A binder to this site on the HigA-family addiction module antidote protein of a Chitinophagaceae bacterium faces a mixed surface, where leucines and prolines lie among glutamates, arginines and exposed loop backbone. Covering the nonpolar parts risks stripping water from polar groups that then need partners. All structures and binding outcomes here were computed, and none was measured.

Target sequence: MNKAIGRDGHELHGGPTNPPGELVKEEMEERNLTQKEFAKMLDIEQSNLSDILNGKRRLNASFALKLEKIWGINAELWVGLQARYELANEREKLKEMHA

Starting design: SIPKEFISGMFELKYLVNNVPNISEEEKKEIKKIIREVVKLAEKADPGKVKEFLDYLEEKLEEAFPAPEERPELLKDPRFKKLVKEVKESAQ

Here is the predicted structure of the unmutated complex.
């Protein structure tokens, strides 16, 4: 009933939180890096990077430490945002099951 | 002199603002742009400009979230408030 249309018009917004990969993607773009260049810097497969940036793959501790090394932004931020995102999604799923 | 925790806090704030449901995309974009400038100025070690843009950011956040309960929780966190205060004080 209240899951999608009443809050933001369309369900396509993904609910109250976005994957933290979107924040990584914004920063990558602000630094003028393509996904190909960024994947090479991180020493990971471009497809794995793409999946993290769009939220299909979780932003794990290993990835967070790579970001800390190259950008100097504490890995604890990234891991914490991922946990917040996962909890928000699970809470939303539970609401929908009981609605 | 700008602590890493402050930079992380600015990124956390950017994430939280982007995920708030009750402000316009234009307001979100404006606030995120100011946050980006704060981070860039902090990385350049330009503390006078960092304070100026932090004051501007606070003004814009108060305009976007006039009801304090709607503000991102990070803004209420005493540790974050202390970091912001310390950064402003180091900008002398």
């Amino acid at each position: 009933m209240n899951k999608a249309i009443g809050r933001d018009g369309h369900e396509l917004h993904g609910g109250p939180t976005n994957p933290p990969g979107e924040l990584v993607k914004e920063e990558m773009e602000e630094r003028n890096l393509t996904q190909k260049e960024f994947a090479k810097m991180l020493d990971i497969e471009q497809s794995n990077l793409s999946d993290i940036l769009n939220g299909k793959r979780r932003l794990n501790a290993s990835f967070a430490l790579k970001l800390e090394k190259i950008w100097g932004i504490n890995a604890e931020l990234w891991v914490g945002l991922q946990a917040r995102y996962e909890l928000a999604n699970e809470r939303e799923k539970l609401k929908e099951m009981h609605a | 002199s700008i602590p890493k925790e402050f930079i992380s806090g600015m990124f956390e704030l950017k994430y939280l603002v982007n995920n708030v449901p009750n402000i316009s995309e234009e307001e979100k974009k404006e606030i995120k742009k100011i946050i980006r400038e704060v981070v860039k100025l902090a990385e350049k070690a330009d503390p006078g400009k960092v304070k100026e843009f932090l004051d501007y950011l606070e003004e814009k956040l108060e305009e976007a979230f006039p009801a304090p309960e709607e503000r991102p929780e990070l803004l209420k966190d005493p540790r974050f408030k202390k970091l912001v205060k310390e950064v402003k004080e180091s900008a002398q």

The 92-residue minibinder approached mainly through its first helix. Each candidate carried substitutions in the binder and was compared with the parent, the best design up to that point.

## Candidate 1: F11Y/F65L

Binder F11, in helix 1, lay against target L23, E27, I73 and L77; F65, in helix 3, made no stable contact. Predicted binding after F11Y/F65L was better, and this became the parent. Y11 kept most of the packing and hydrogen-bonded to target E27, plausibly suiting a nonpolar patch with an acidic rim, although L65 may also have contributed.

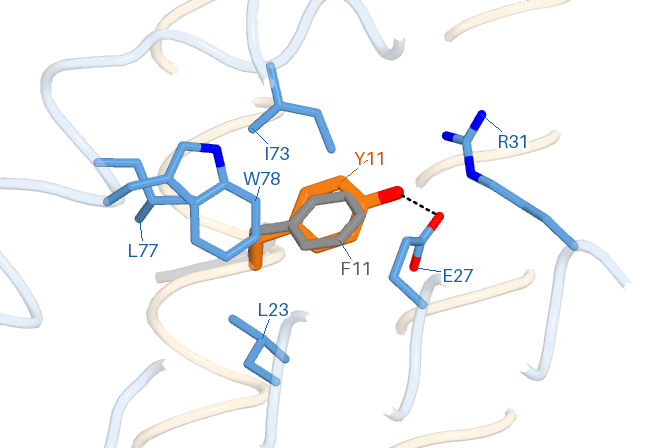
F11Y near target L23, E27, I73 and L77, with the old side chain gray, the new one orange and target residues blue. Dashes in these pictures mark polar contacts in a single prediction; the text goes by what most predictions agree on, which may be fewer bonds.

## Candidate 2: S8V/M10A/P66A

Binder S8 grazed target I73, N74 and L77, while M10 and P66 lacked steady contacts. The variant was predicted to bind better and was carried forward. V8 packed against target L77, and in a shifted pose binder E62 replaced E12 as the partner of target R84. Valine's nonpolar surface may have helped, but its effect was not isolated.

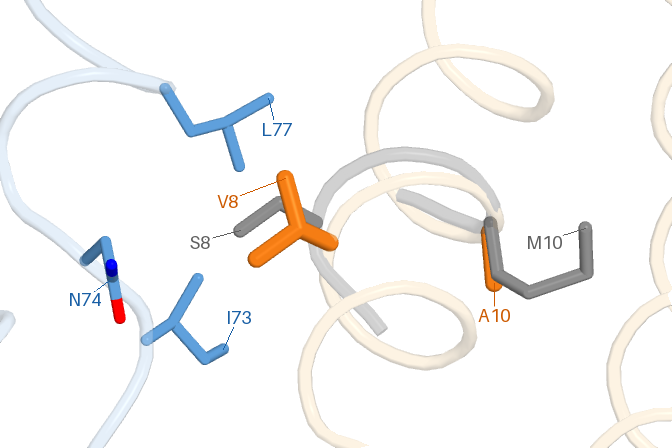
S8V/M10A with target I73, N74 and L77.

## Candidate 3: Y15L/L16H/K32Y

Binder Y15 contacted target P16, P20, L81 and the N18 backbone; L16 brushed target R84, and K32 paired with target E26. The prediction classed Y15L/L16H/K32Y as strongly affinity-reducing. No reliable pose emerged, so losing the ring or the salt bridge remained only possible causes.

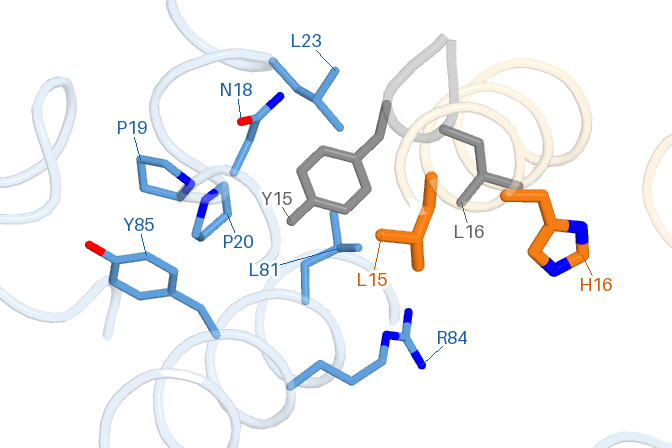
Y15L/L16H among target N18, P20, L81 and R84.

## Candidate 4: E12A/K14Q/N18R/N19Y

Binder E12 touched target L77, and K14 paired with target E27. Binder N18 and N19 hydrogen-bonded to the target's T17–N18 loop, the former also to target E26. Modelled binding after these substitutions was far worse. The binder could not be placed confidently, perhaps because bulky replacements disrupted the asparagines' bonding.

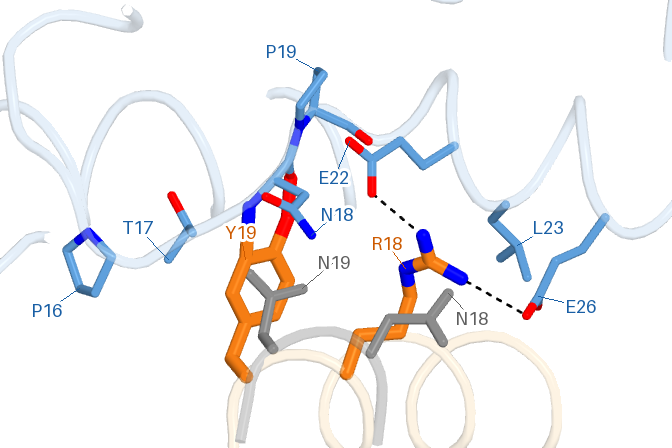
N18R/N19Y beside target T17, N18 and E26.

## Candidate 5: V8A/K14V/E62M

Binder V8 rested on target L77, while K14 and E62 formed salt bridges to target E27 and R84. The variant was expected to bind worse. The pose moved, and although binder R36 and E12 took over those bridges, A8 and Y11 no longer packed on target L77, which may explain the decline.

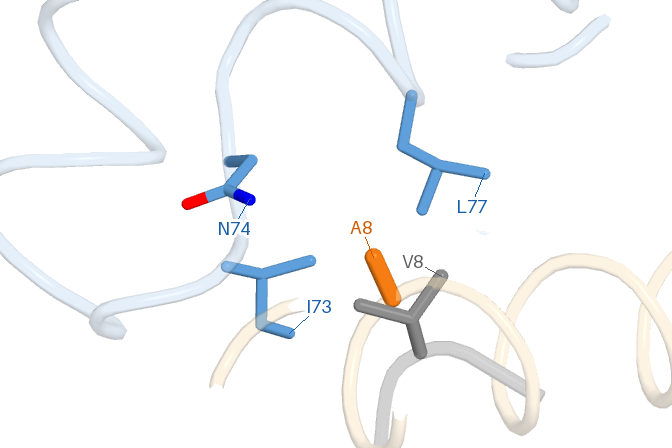
V8A near target I73, N74 and L77.

## Candidate 6: N19S/K32R/R36N/A66P

Binder N19 bonded to the backbone of target T17 and N18, K32 paired with target E26, and R36 and A66 skimmed target E30 and H13. This set was computed to reduce affinity sharply. R32 bridged target E26 and E30, but S19 lost the loop bonds, suggesting that added ion pairing could not replace the amide.

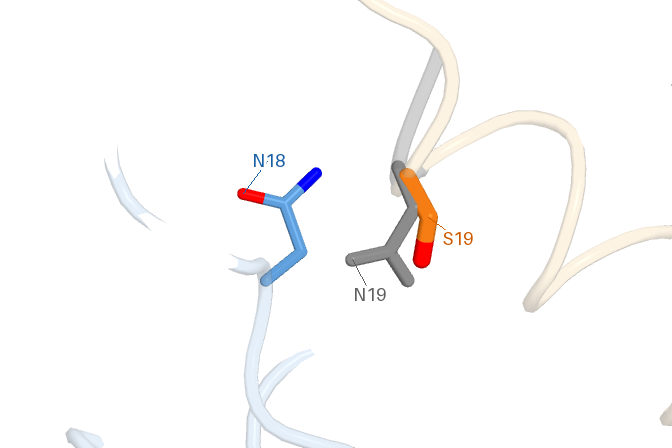
N19S beside target N18, with the old binder overlaid on the new pose.

## Candidate 7: P21K/S24P/K40E/P47V

Binder P21 and S24 lay in a loop, K40 in helix 2 and P47 in helix 3, none steadily touching the target. Predicted binding after the substitutions was better, making this the parent. The new residues also stayed off the target, so contacts did not explain the gain.

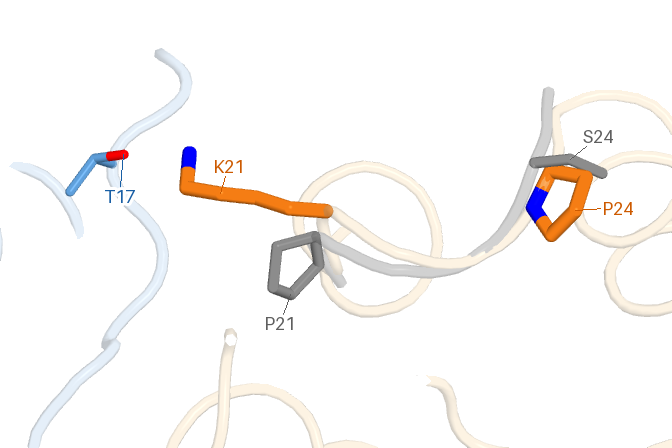
P21K/S24P with target T17.

## Candidate 8: Y15F/L16F

Binder Y15 packed on target P16, P20, L23 and L81 and bonded to the target N18 backbone; L16 grazed target R84. The variant bound worse in the model. F15 lost the hydrogen bond, while F16 settled on target R84, possibly displacing binder E62, whose salt bridge disappeared.

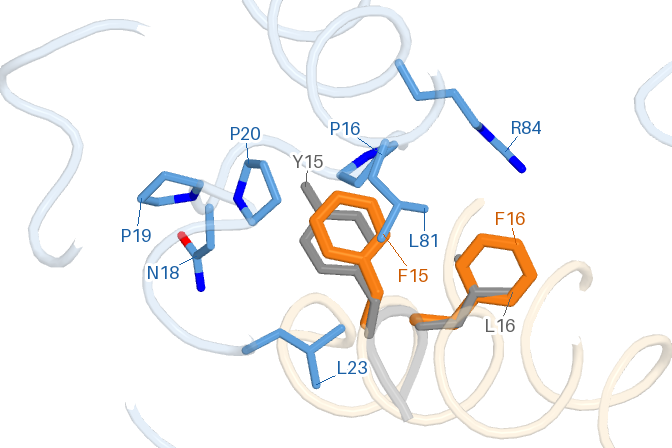
Y15F/L16F among target P16, N18, P20, L81 and R84.

## Candidate 9: Y11E/E62F

Binder Y11 hydrogen-bonded to target E27 and packed beside it, and E62 paired with target R84. The predicted effect was a large loss of affinity. E11 brought a carboxylate close to target E27, presumably causing repulsion, and F62 gave up the salt bridge.

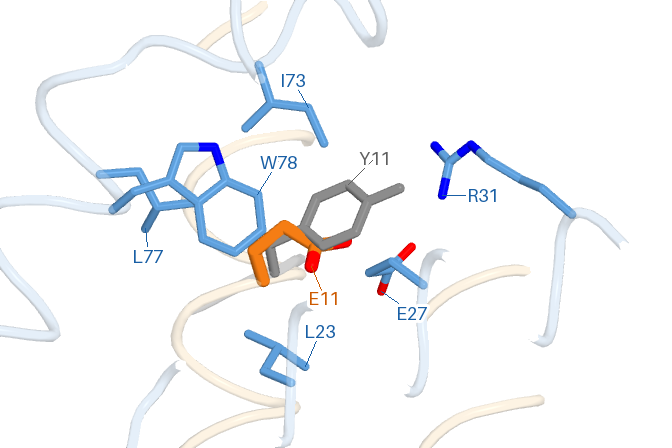
Y11E near target L23, E27, I73 and L77.

## Candidate 10: K14R/Y15W/E62F

Binder K14 and E62 paired with target E27 and R84, and Y15 lay between target P20 and L81. Computed binding after these substitutions was far worse. Yet R14 bridged target E26, E27 and E30, and W15 extended to target R84 and Y85. F62 packed on that arginine without balancing its charge, a possible cost that was not isolated.

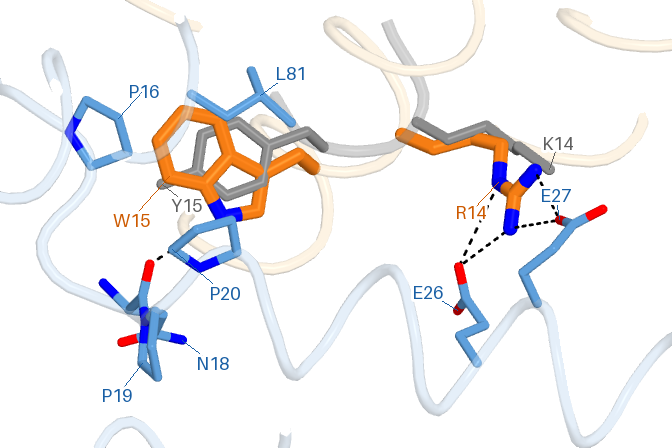
K14R/Y15W with target P20, E26, E27 and L81.

## Candidate 11: V8S/L65V

Binder V8 packed on target N74 and L77, and L65 on target P16. The variant was predicted to bind much worse. S8 hydrogen-bonded to target N74, but the pose shifted and binder V65, Y15 and N19 all lost target P16. Valine was perhaps too short to support the loop.

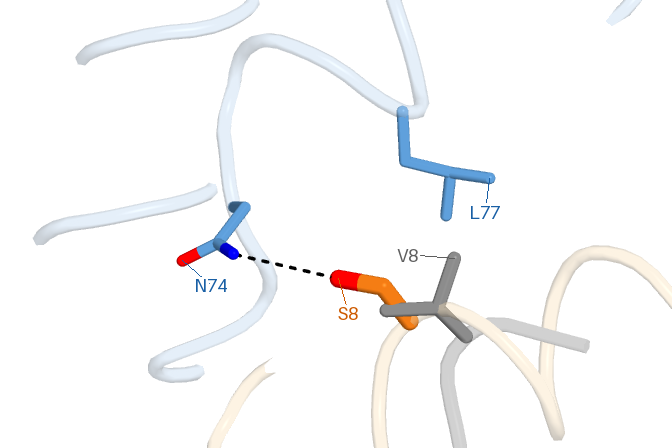
V8S beside target N74 and L77.

## Candidate 12: Y11K/D55N

Binder Y11 covered target L23, E27, I73 and L77, whereas D55 had no lasting contact. The pair was modelled as strongly affinity-reducing. K11 formed a salt bridge with target E27, but binder Y15 slipped off target P16 and P20. With glutamate also faring poorly, position 11 appeared to need a ring more than a charge.

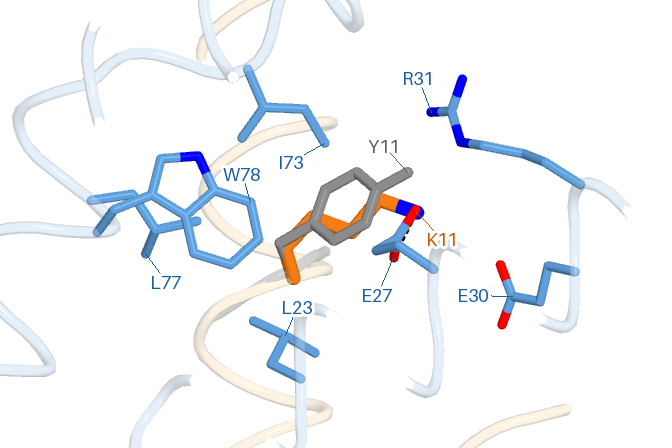
Y11K among target L23, E27, I73 and L77.

## Candidate 13: E12R/Y15W/D55W

Binder E12 lightly touched target M1, L77, L81 and R84, Y15 held the target's proline-rich loop, and D55 stood clear. Predicted binding after the substitutions was worse. R12 and W55 added little contact, while W15 again reached target R84 and Y85. Its wider footprint had brought no gain in either combination, perhaps because the indole fitted less well.

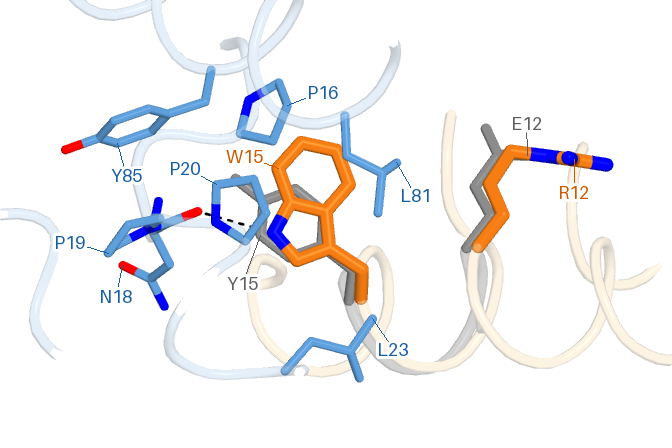
E12R/Y15W near target P16, P20, L81 and Y85.

## Candidate 14: V8A/L54M/D55N/L65F

Binder V8 met target N74 and L77, L65 met target P16, and L54 and D55 lay outside the interface. The variant was expected to bind about equally, and the parent was kept. F65 spread over target G14, G15 and P16, possibly offsetting the lighter contact of A8.

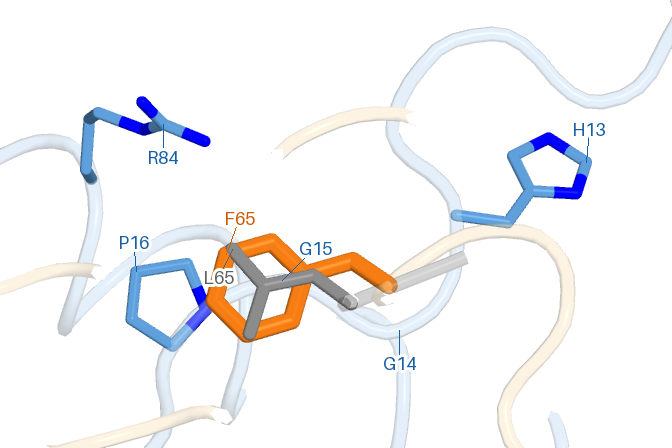
L65F against target G14, G15 and P16.

## Candidate 15: L65E/A66E

Binder L65 and A66 rested on target P16 and L12. The computed effect was a steep fall in affinity. Both glutamates largely withdrew, and binder E62 lost its bridge to target R84. Carboxylates were probably poor partners for these nonpolar residues.

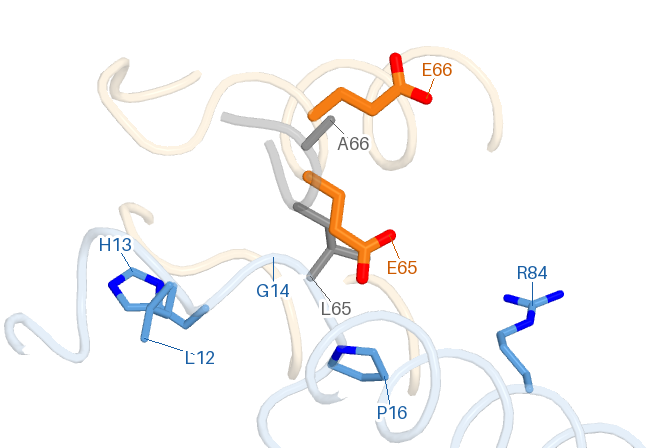
L65E/A66E near target L12, P16 and R84.

## Candidate 16: V8A/E12L/L54W/E62A

Binder V8 packed on target N74 and L77, E12 made only glancing contacts, L54 made no steady ones, and E62 paired with target R84. Predicted binding afterwards was on par with the parent, which was retained. A8 kept target L77, L12 of the binder packed on target R84, and binder E58 took over the salt bridge, apparently compensating for E62.

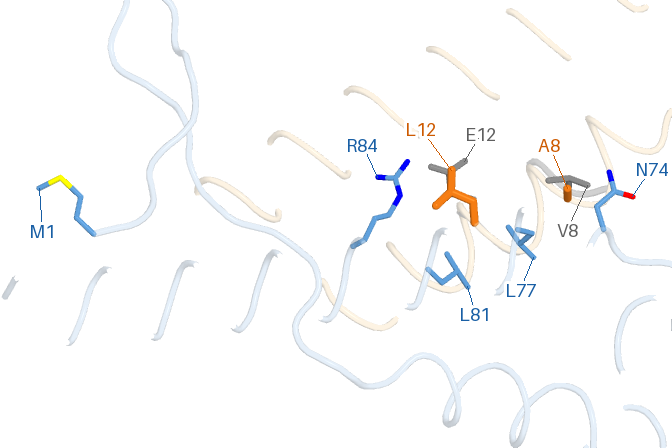
V8A/E12L with target L77, L81 and R84.

## Candidate 17: E12Y/Y15F

Binder E12 grazed target L81 and R84, among others, and Y15 bonded to the target N18 backbone. The variant bound about equally in the model and was not adopted. F15 lost that bond, while Y12 packed on target L81 and hydrogen-bonded to target R84. The hydroxyl at 15 thus seemed dispensable in this combination.

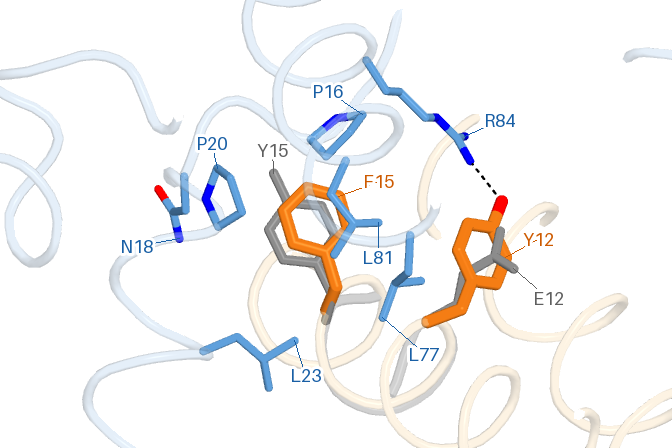
E12Y/Y15F among target P16, N18, L81 and R84.

## What the predictions favored

The best design was candidate 7, which carried S8V/M10A/F11Y/P21K/S24P/K40E/P47V/F65L/P66A. It was predicted to bind far better than the start, with a confidently modelled interface.

Final design: SIPKEFIVGAYELKYLVNNVKNIPEEEKKEIKKIIREVVELAEKADVGKVKEFLDYLEEKLEEALAAPEERPELLKDPRFKKLVKEVKESAQ

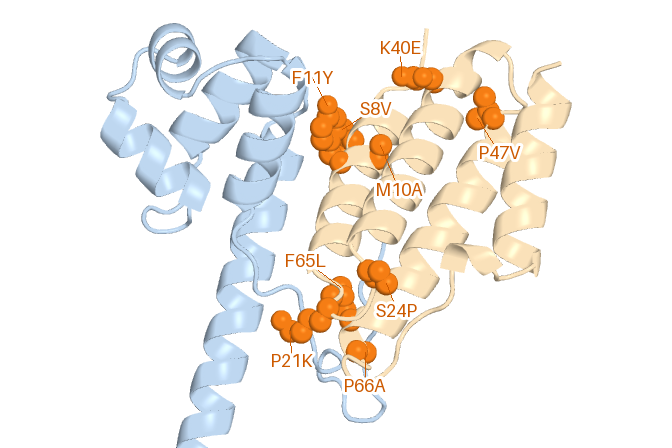
The final complex, with the target pale blue, the binder pale orange and side chains differing from the start as orange spheres.

Although no substitution was tested alone, the predictions favored two aromatic anchors on helix 1: binder Y11, packing by target I73 and L77 and bonding to target E27, and Y15, against target P16, P20, L23 and L81. They also favored a small nonpolar residue at binder position 8, asparagines at 18 and 19 for the target's loop backbone, and leucine or phenylalanine at 65 over target P16. Around this core, binder K14, K32 and R36 complemented target E27, E26 and E30, and an acid at binder position 62 or 58 met target R84.

The predictions disfavored designs with a charge at binder position 11, leucine or tryptophan at 15, phenylalanine at 62, or acids at 65 and 66. Extra salt bridges did not rescue candidates in which the aromatic anchors or loop contacts had been altered.